# Fitting a nanobody to a DUF1491 protein

The target, a DUF1491 domain-containing protein from Aquisalinus, presents a chemically mixed site: hydrophobic strand residues lie among arginines and acidic side chains. A binder must cover the nonpolar surface without stranding charges or hydrogen-bonding groups away from water. All structures here, and all verdicts on whether a swap helps or harms binding, come from computation rather than experiment.

Target sequence: MIRIKTAIFVDAWRRRCQQGGAFATVLRRGDGDAGMVAVRVYQRGEPMRVWMETRDINGERAWRDLTRGGASEQEADRLLEREVSFDPDLWIVEVEDREGRPFLQEKLLDDGEM

Starting nanobody: QVQLVESGGGLVQAGGSLRLSCAASGATSIAIEMTWFRQAPGKEREFVAAVNFVADYETYLPSVKGRFTISRDNAKNTVYLQMSSLKPEDTAVYYCGGTFSKDGGFTLSTRYWGQGTQVTVSS

The two are predicted to dock like this:
């Protein structure tokens, strides 16, 4: 599979969010060429969701739910700080959306599919 | 706690220019991104421009690109929106928003908003 540079992926993702009426923010810049991406999803009145970039069983880009269905903002921060400690090239981006959409085009894995 | 105060709005003729300012005060937090929105009567709030200090990008609503410029004073937590070639359809209340990080963490549930400044562009 072709993997585009991460900075280009993030830029495209931000534009997609904005076109959908959501607010996208880069919270932490990682490696622009090959850094992995974590996407925080904020929906008012709902728990925070964090999608971590991974690969599915076929080697295709996929997203796993780091927050396992949702977390407080503080717990999401702790999980992400731990991920950054293991992977300093990690990008952290956030989208605020009324419908809680992550604006990701790849498969969102449930807890059992990792 | 952060307070955002907009200024610089007013009445201007079409083709004219204005510079809006957004000053952040009371902040011990690190600015991640500053954003301008606008809202005309009877319409939903519309994104106008943003500057992100972490990834060094600017984003503009397509209809204002080339006419509006977002910038910052590096010595202050102040962001500007330079508006030129103004059109009557730019008439709105302009709001500044900001995303801040406390001590470099990722706790960002609070986006701060100003009270807005009126921009009126007459024919």
């Amino acid at each position: 599979m072709i993997r585009i540079k991460t900075a280009i992926f993030v830029d495209a993702w931000r534009r997609r969010c904005q076109q959908g009426g959501a607010f996208a923010t880069v919270l932490r810049r990682g490696d622009g060429d090959a850094g992995m991406v974590a996407v925080r999803v904020y929906q008012r009145g709902e728990p925070m969701r964090v999608w971590m970039e991974t690969r599915d069983i076929n080697g295709e880009r996929a997203w796993r739910d780091l927050t396992r269905g949702g977390a407080s903002e503080q717990e999401a921060d702790r999980l992400l700080e731990r991920e950054v400690s293991f992977d300093p090239d990690l990008w952290i981006v956030e989208v605020e959306d009324r419908e809680g959409r992550p604006f990701l085009q790849e498969k969102l894995l449930d807890d059992g599919e990792m | 706690q952060v307070q955002l105060v907009e200024s610089g709005g007013g009445l201007v003729q079409a083709g004219g220019s204005l510079r809006l300012s957004c000053a952040a005060s009371g902040a011990t937090s690190i600015a991640i991104e500053m954003t301008w929105f606008r809202q005309a009567p009877g319409k939903e709030r519309e994104f106008v421009a943003a500057v992100n200090f972490v990834a060094d990008y600017e984003t503009y609503l397509p209809s204002v690109k080339g006419r509006f410029t977002i910038s910052r004073d590096n010595a202050k937590n102040t962001v500007y929106l330079q508006m030129s070639s103004l059109k009557p359809e730019d008439t709105a209340v302009y709001y500044c928003g900001g995303t801040f990080s406390k001590d470099g963490g990722f706790t960002l549930s609070t986006r701060y908003w100003g009270q807005g400044t009126q921009v009126t562009v007459s024919s």

Residues are numbered sequentially along each chain, not by an antibody scheme. Each variant is made from and compared with the current lead, initially the starting nanobody.

## 1. V54I

V54I gives a predicted loss and is dropped. In the binder's CDR2, valine rests against target R28 and R29, whereas isoleucine keeps only R28. Even one extra carbon may disturb the fit here.

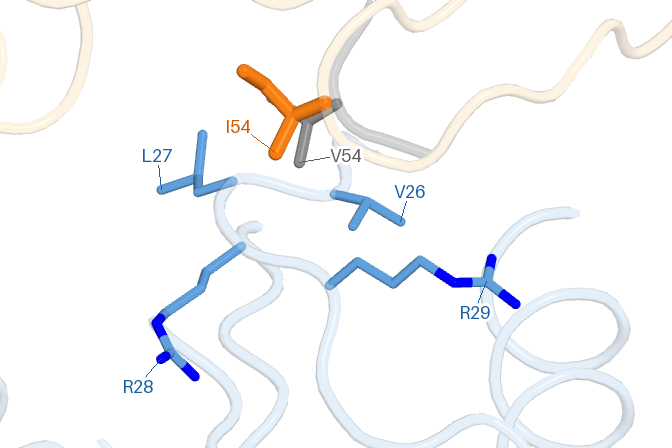
V54I beside target V26, L27, R28 and R29, with the old side chain gray, the new one orange and target residues blue. In every panel, a dashed line is a polar contact in that particular model; a bond that most other predictions lack is treated as absent in the text.

## 2. E33V

Predicted binding is unchanged by E33V, so the lead stays. This CDR1 position still packs against target T25 but gives up its hydrogen bond to it, suggesting that the bond contributes little overall.

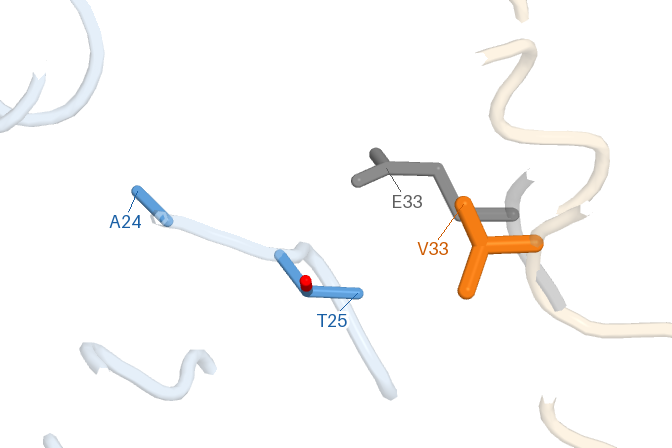
E33V with target A24 and T25.

## 3. Y57E/G105R

Y57E/G105R brings a large predicted loss and is discarded. The binder gains salt bridges from E57 in CDR2 to target R14 and from R105 in CDR3 to target D77. However, the tyrosine's packing on target R14 and V26 disappears, along with its hydrogen bond to the V26 backbone. Complementary charges alone do not guarantee a better fit.

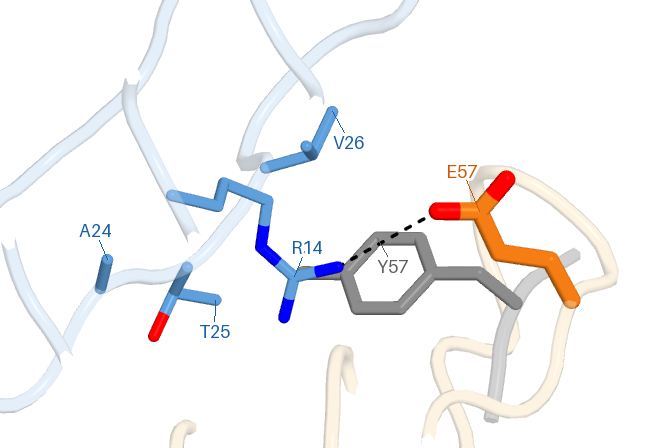
Y57E with target R14, A24, T25 and V26.

## 4. I32V/T99Q

A predicted loss rules out I32V/T99Q. Shortening CDR1 residue 32 loosens its contact with target L27, while the new CDR3 glutamine only grazes target T25 and E96. Binder R111 also loses its salt bridge to target E94. The effects of the two swaps cannot be separated here.

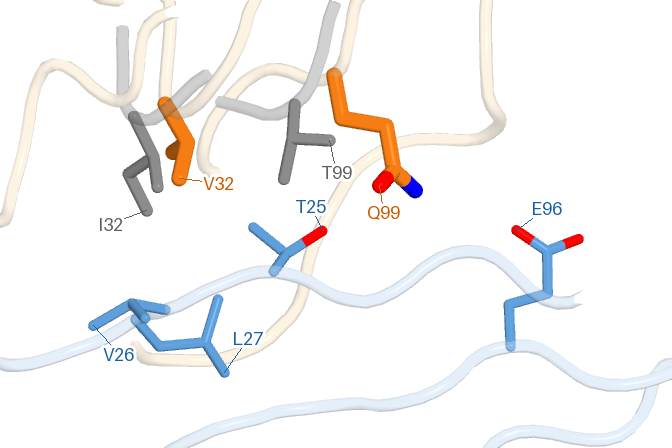
I32V/T99Q with target T25, V26, L27 and E96.

## 5. V54W

V54W is rejected with a large predicted loss. Tryptophan abandons valine's contacts with target R28 and R29 and merely brushes L27. Binder Y57 and T59 lose hydrogen bonds too, as though the bulky ring displaces CDR2.

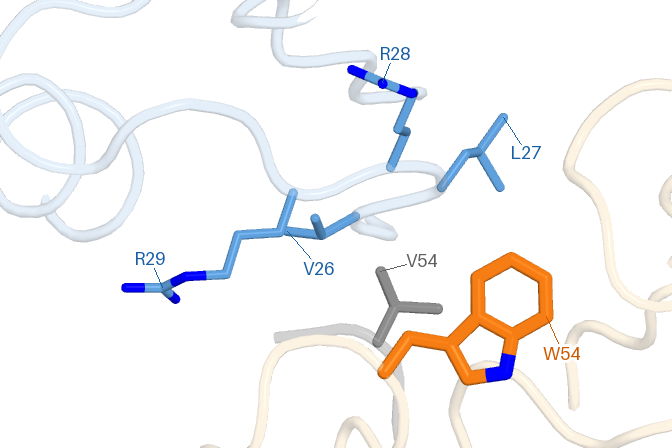
V54W with target V26, L27, R28 and R29.

## 6. N52K

N52K also produces a large predicted loss, leaving the lead in place. The CDR2 asparagine hydrogen-bonds to the backbone of target V26, a job that a long, charged lysine may do poorly. The variant cannot be placed reliably on the target, so its contacts are unknown.

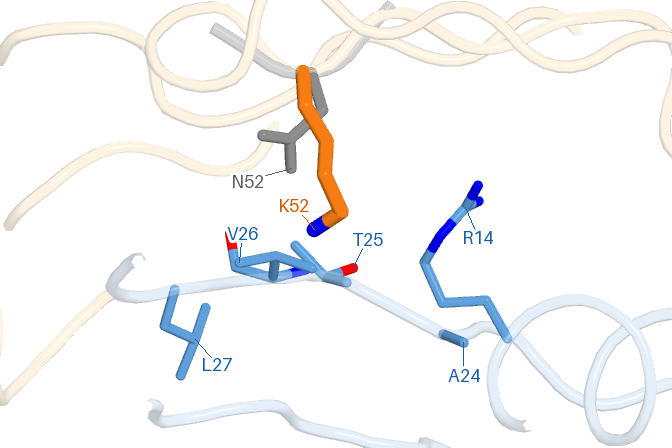
N52K, laid onto the earlier design's pose, with target R14, A24, T25, V26 and L27.

## 7. E33T/A55T

With E33T/A55T, the predicted loss is large and the pair is dropped. The original CDR1 glutamate contacts target T25, and the CDR2 alanine touches target V26. The variant's binding geometry is too uncertain to show what either threonine does.

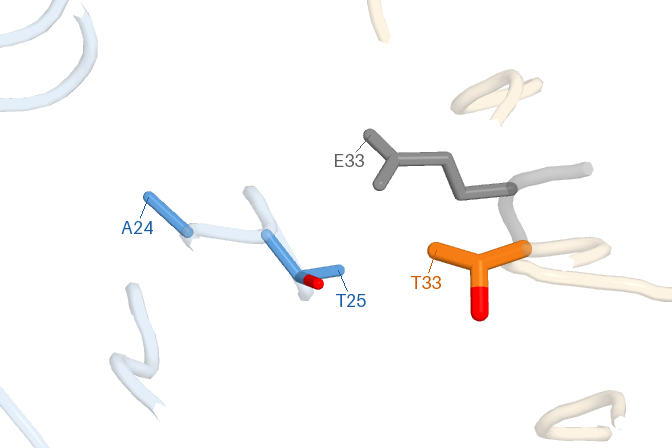
E33T with target A24 and T25.

## 8. T99Y

T99Y yields a predicted gain and becomes the current lead. The CDR3 threonine has no lasting contact, but tyrosine reaches target T25 and L27 and hydrogen-bonds to target E94. A ring tipped with a hydroxyl plausibly serves this mixed surface better than either threonine or glutamine.

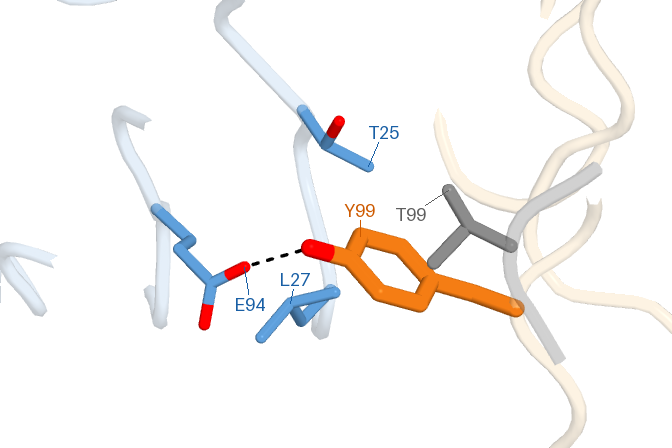
T99Y with target T25, L27 and E94.

## 9. I32V/F106S

I32V/F106S is neutral for predicted binding and is not kept. Binder V32 still meets target L27, but serine in CDR3 surrenders phenylalanine's packing on target L80, E81, V84 and I92. New packing by binder T59 and L108 may compensate, though the contacts do not fully explain this tolerance.

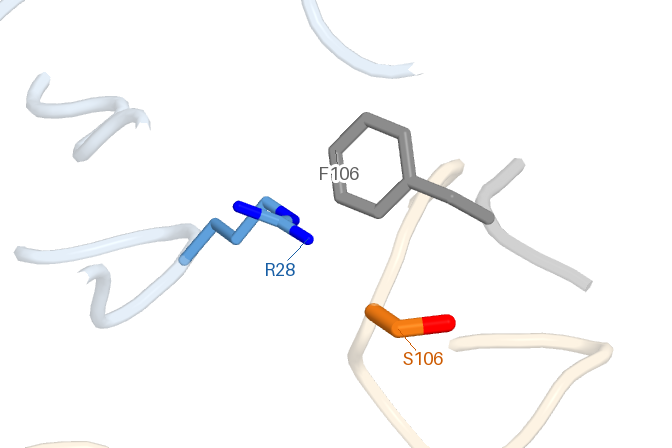
F106S near target R28, with the old binder laid onto the new pose.

## 10. E33A/A55V/L108K

A predicted gain makes E33A/A55V/L108K the current lead. Binder A33 keeps the packing on target T25 without a charge, and V55 adds target R29 to its contact with V26. In CDR3, K108 trades leucine's packing on target R40 and D77 for a backbone hydrogen bond to D77. Lysine may suit that acidic helix, but the credit belongs to the set.

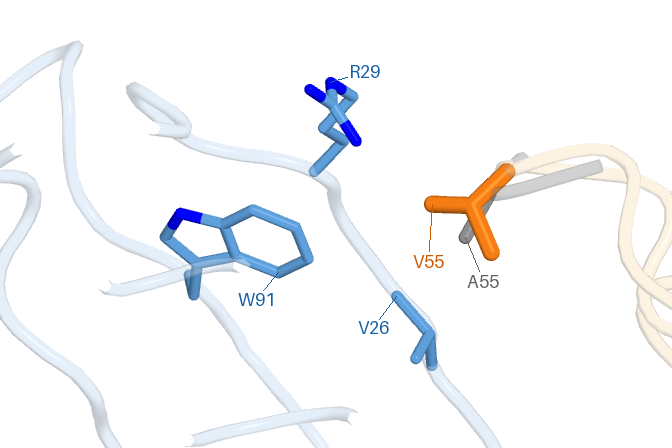
A55V with target V26, R29 and W91.

## 11. T35M/S109F

T35M/S109F delivers a predicted gain, and both swaps are carried forward. The CDR3 serine only skims target E73, whereas phenylalanine settles against target L27, R40 and I92. Methionine preserves the CDR1 contact with target F23, which binder F47 and A50 now join. Fuller nonpolar burial is a likely reason, although neither swap is tested alone.

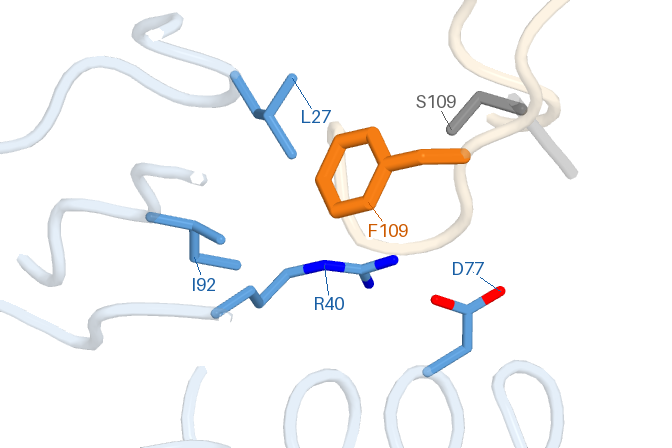
S109F with target L27, R40, D77 and I92.

## 12. N52F

The predicted loss from N52F is large, and asparagine stays. Phenylalanine packs against target F23 and T25 but cannot hydrogen-bond to the backbone of target V26, and binder Y57 loses its own bond there. Together with N52K, this suggests a need for a compact polar side chain.

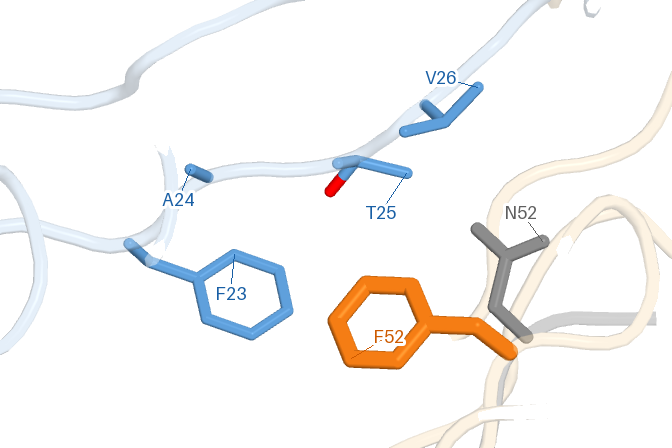
N52F with target F23, A24, T25 and V26.

## 13. I32M/K108R/F109V

I32M/K108R/F109V shows a predicted loss and is set aside. Binder M32 still touches target L27. Binder R108 makes a backbone hydrogen bond to target D77 but lacks the salt bridge to E81 that lysine forms in the current lead. Valine at 109 keeps target L27 while losing R40 and I92. Either CDR3 change could be responsible.

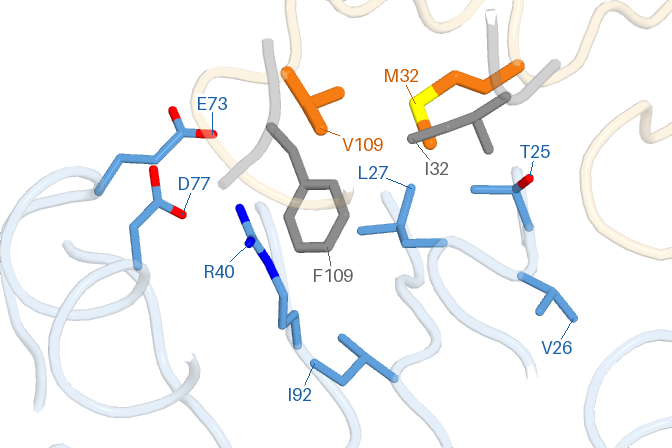
F109V and I32M with target T25, V26, L27, R40, E73, D77 and I92.

## 14. V54S/Y57F/F106L

For V54S/Y57F/F106L, a large predicted loss leaves the lead unchanged. Serine gives up valine's packing on target R28 and R29. Binder F57, lacking a hydroxyl, retains target R14 but loses both packing and hydrogen bonding to V26. Binder L106 meets target R28 just as phenylalanine does, so suspicion falls mainly on CDR2.

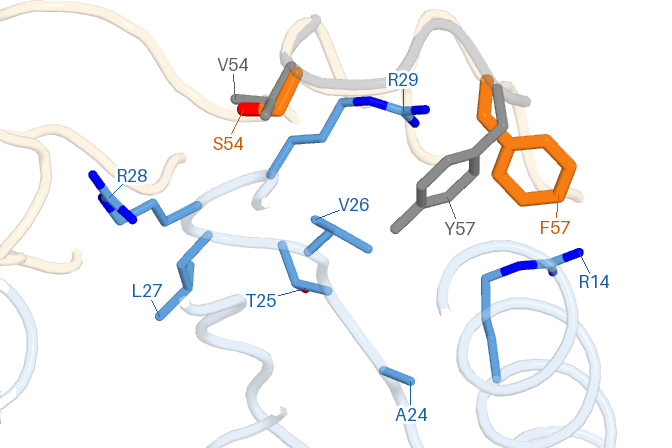
Y57F and V54S with target R14, A24, T25, V26, L27, R28 and R29.

## 15. G105E

G105E makes no appreciable difference to predicted binding and is not adopted. This CDR3 position hydrogen-bonds to target R28 through its backbone, which either residue can supply. The added carboxylate forms no salt bridge.

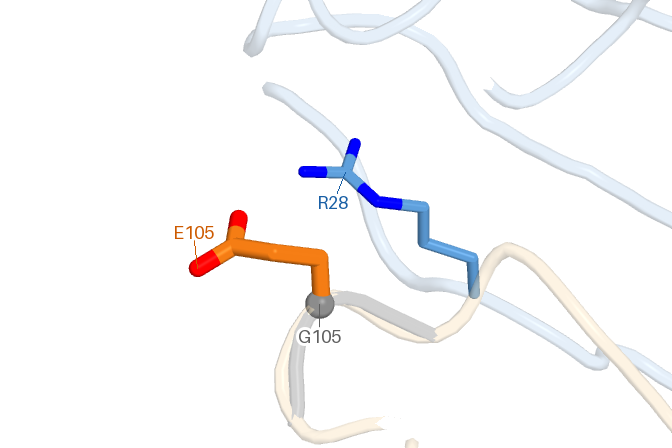
G105E with target R28.

## 16. T107R

T107R incurs a predicted loss, so threonine remains. Arginine exchanges the CDR3 packing on target E81 and V84 for a salt bridge to E81, and binder F109 loses contact with target R40. The ion pair apparently fails to repay the lost packing.

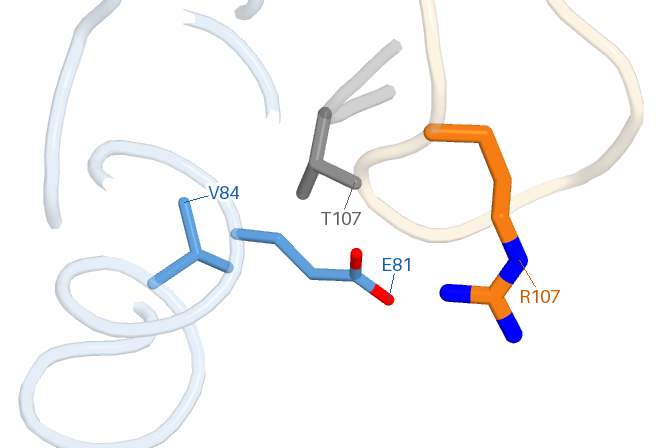
T107R with target E81 and V84.

## 17. V55I/Y57N

Predicted binding holds steady with V55I/Y57N, and the lead is retained. Binder I55 keeps target V26 but loses R29 and W91. Binder N57 replaces tyrosine's packing and its bond to the target V26 backbone with a hydrogen bond to target R14. The contacts do not explain why these losses cost so little, but tyrosine is evidently replaceable in this setting.

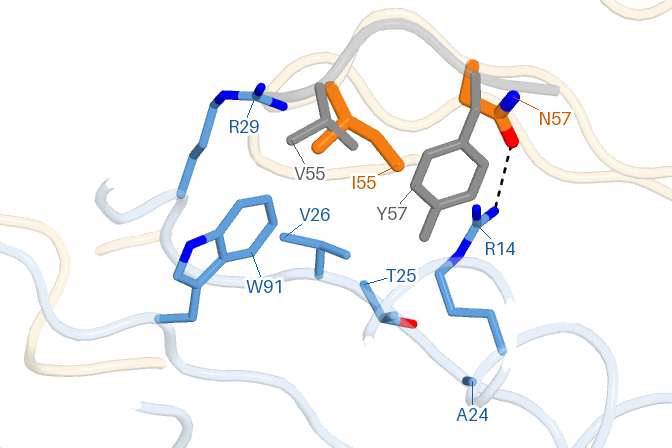
V55I/Y57N with target R14, A24, T25, V26, R29 and W91.

## The final design and what the target wants

The best design is variant 11, carrying E33A/T35M/A55V/T99Y/L108K/S109F. It shows a large predicted gain over the start, and its interface is modelled with confidence.

Final nanobody: QVQLVESGGGLVQAGGSLRLSCAASGATSIAIAMMWFRQAPGKEREFVAAVNFVVDYETYLPSVKGRFTISRDNAKNTVYLQMSSLKPEDTAVYYCGGYFSKDGGFTKFTRYWGQGTQVTVSS

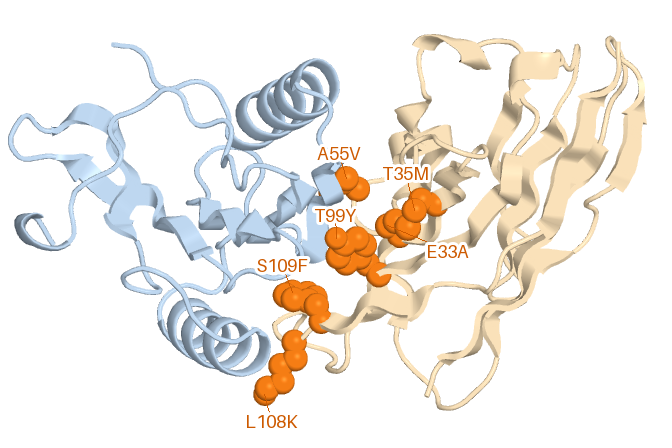
The final complex, with the target pale blue, the binder pale orange and side chains that differ from the start as orange spheres.

The predictions favor broad coverage of the target's strands. Binder Y99, the only gain traced to a single swap, combines ring packing on target T25 and L27 with a hydrogen bond to E94. Binder F109 covers target L27, R40 and I92, while binder M35, F37, F47 and A50 gather around target F23.

In CDR2, the predictions favor compact residues: asparagine at 52 for the backbone of target V26, and valine at 54 against target R28 and R29. In CDR3, they favor threonine over arginine at 107, beside target E81 and V84. Charged partners accompany this packing, with binder K108 pairing with target E81, and binder R111 with target E73 and E94. Binder positions 33, 105 and 106 appear more forgiving.

The changes to avoid, by these predictions, are larger side chains at binder positions 52 and 54, and salt bridges bought at the expense of existing packing.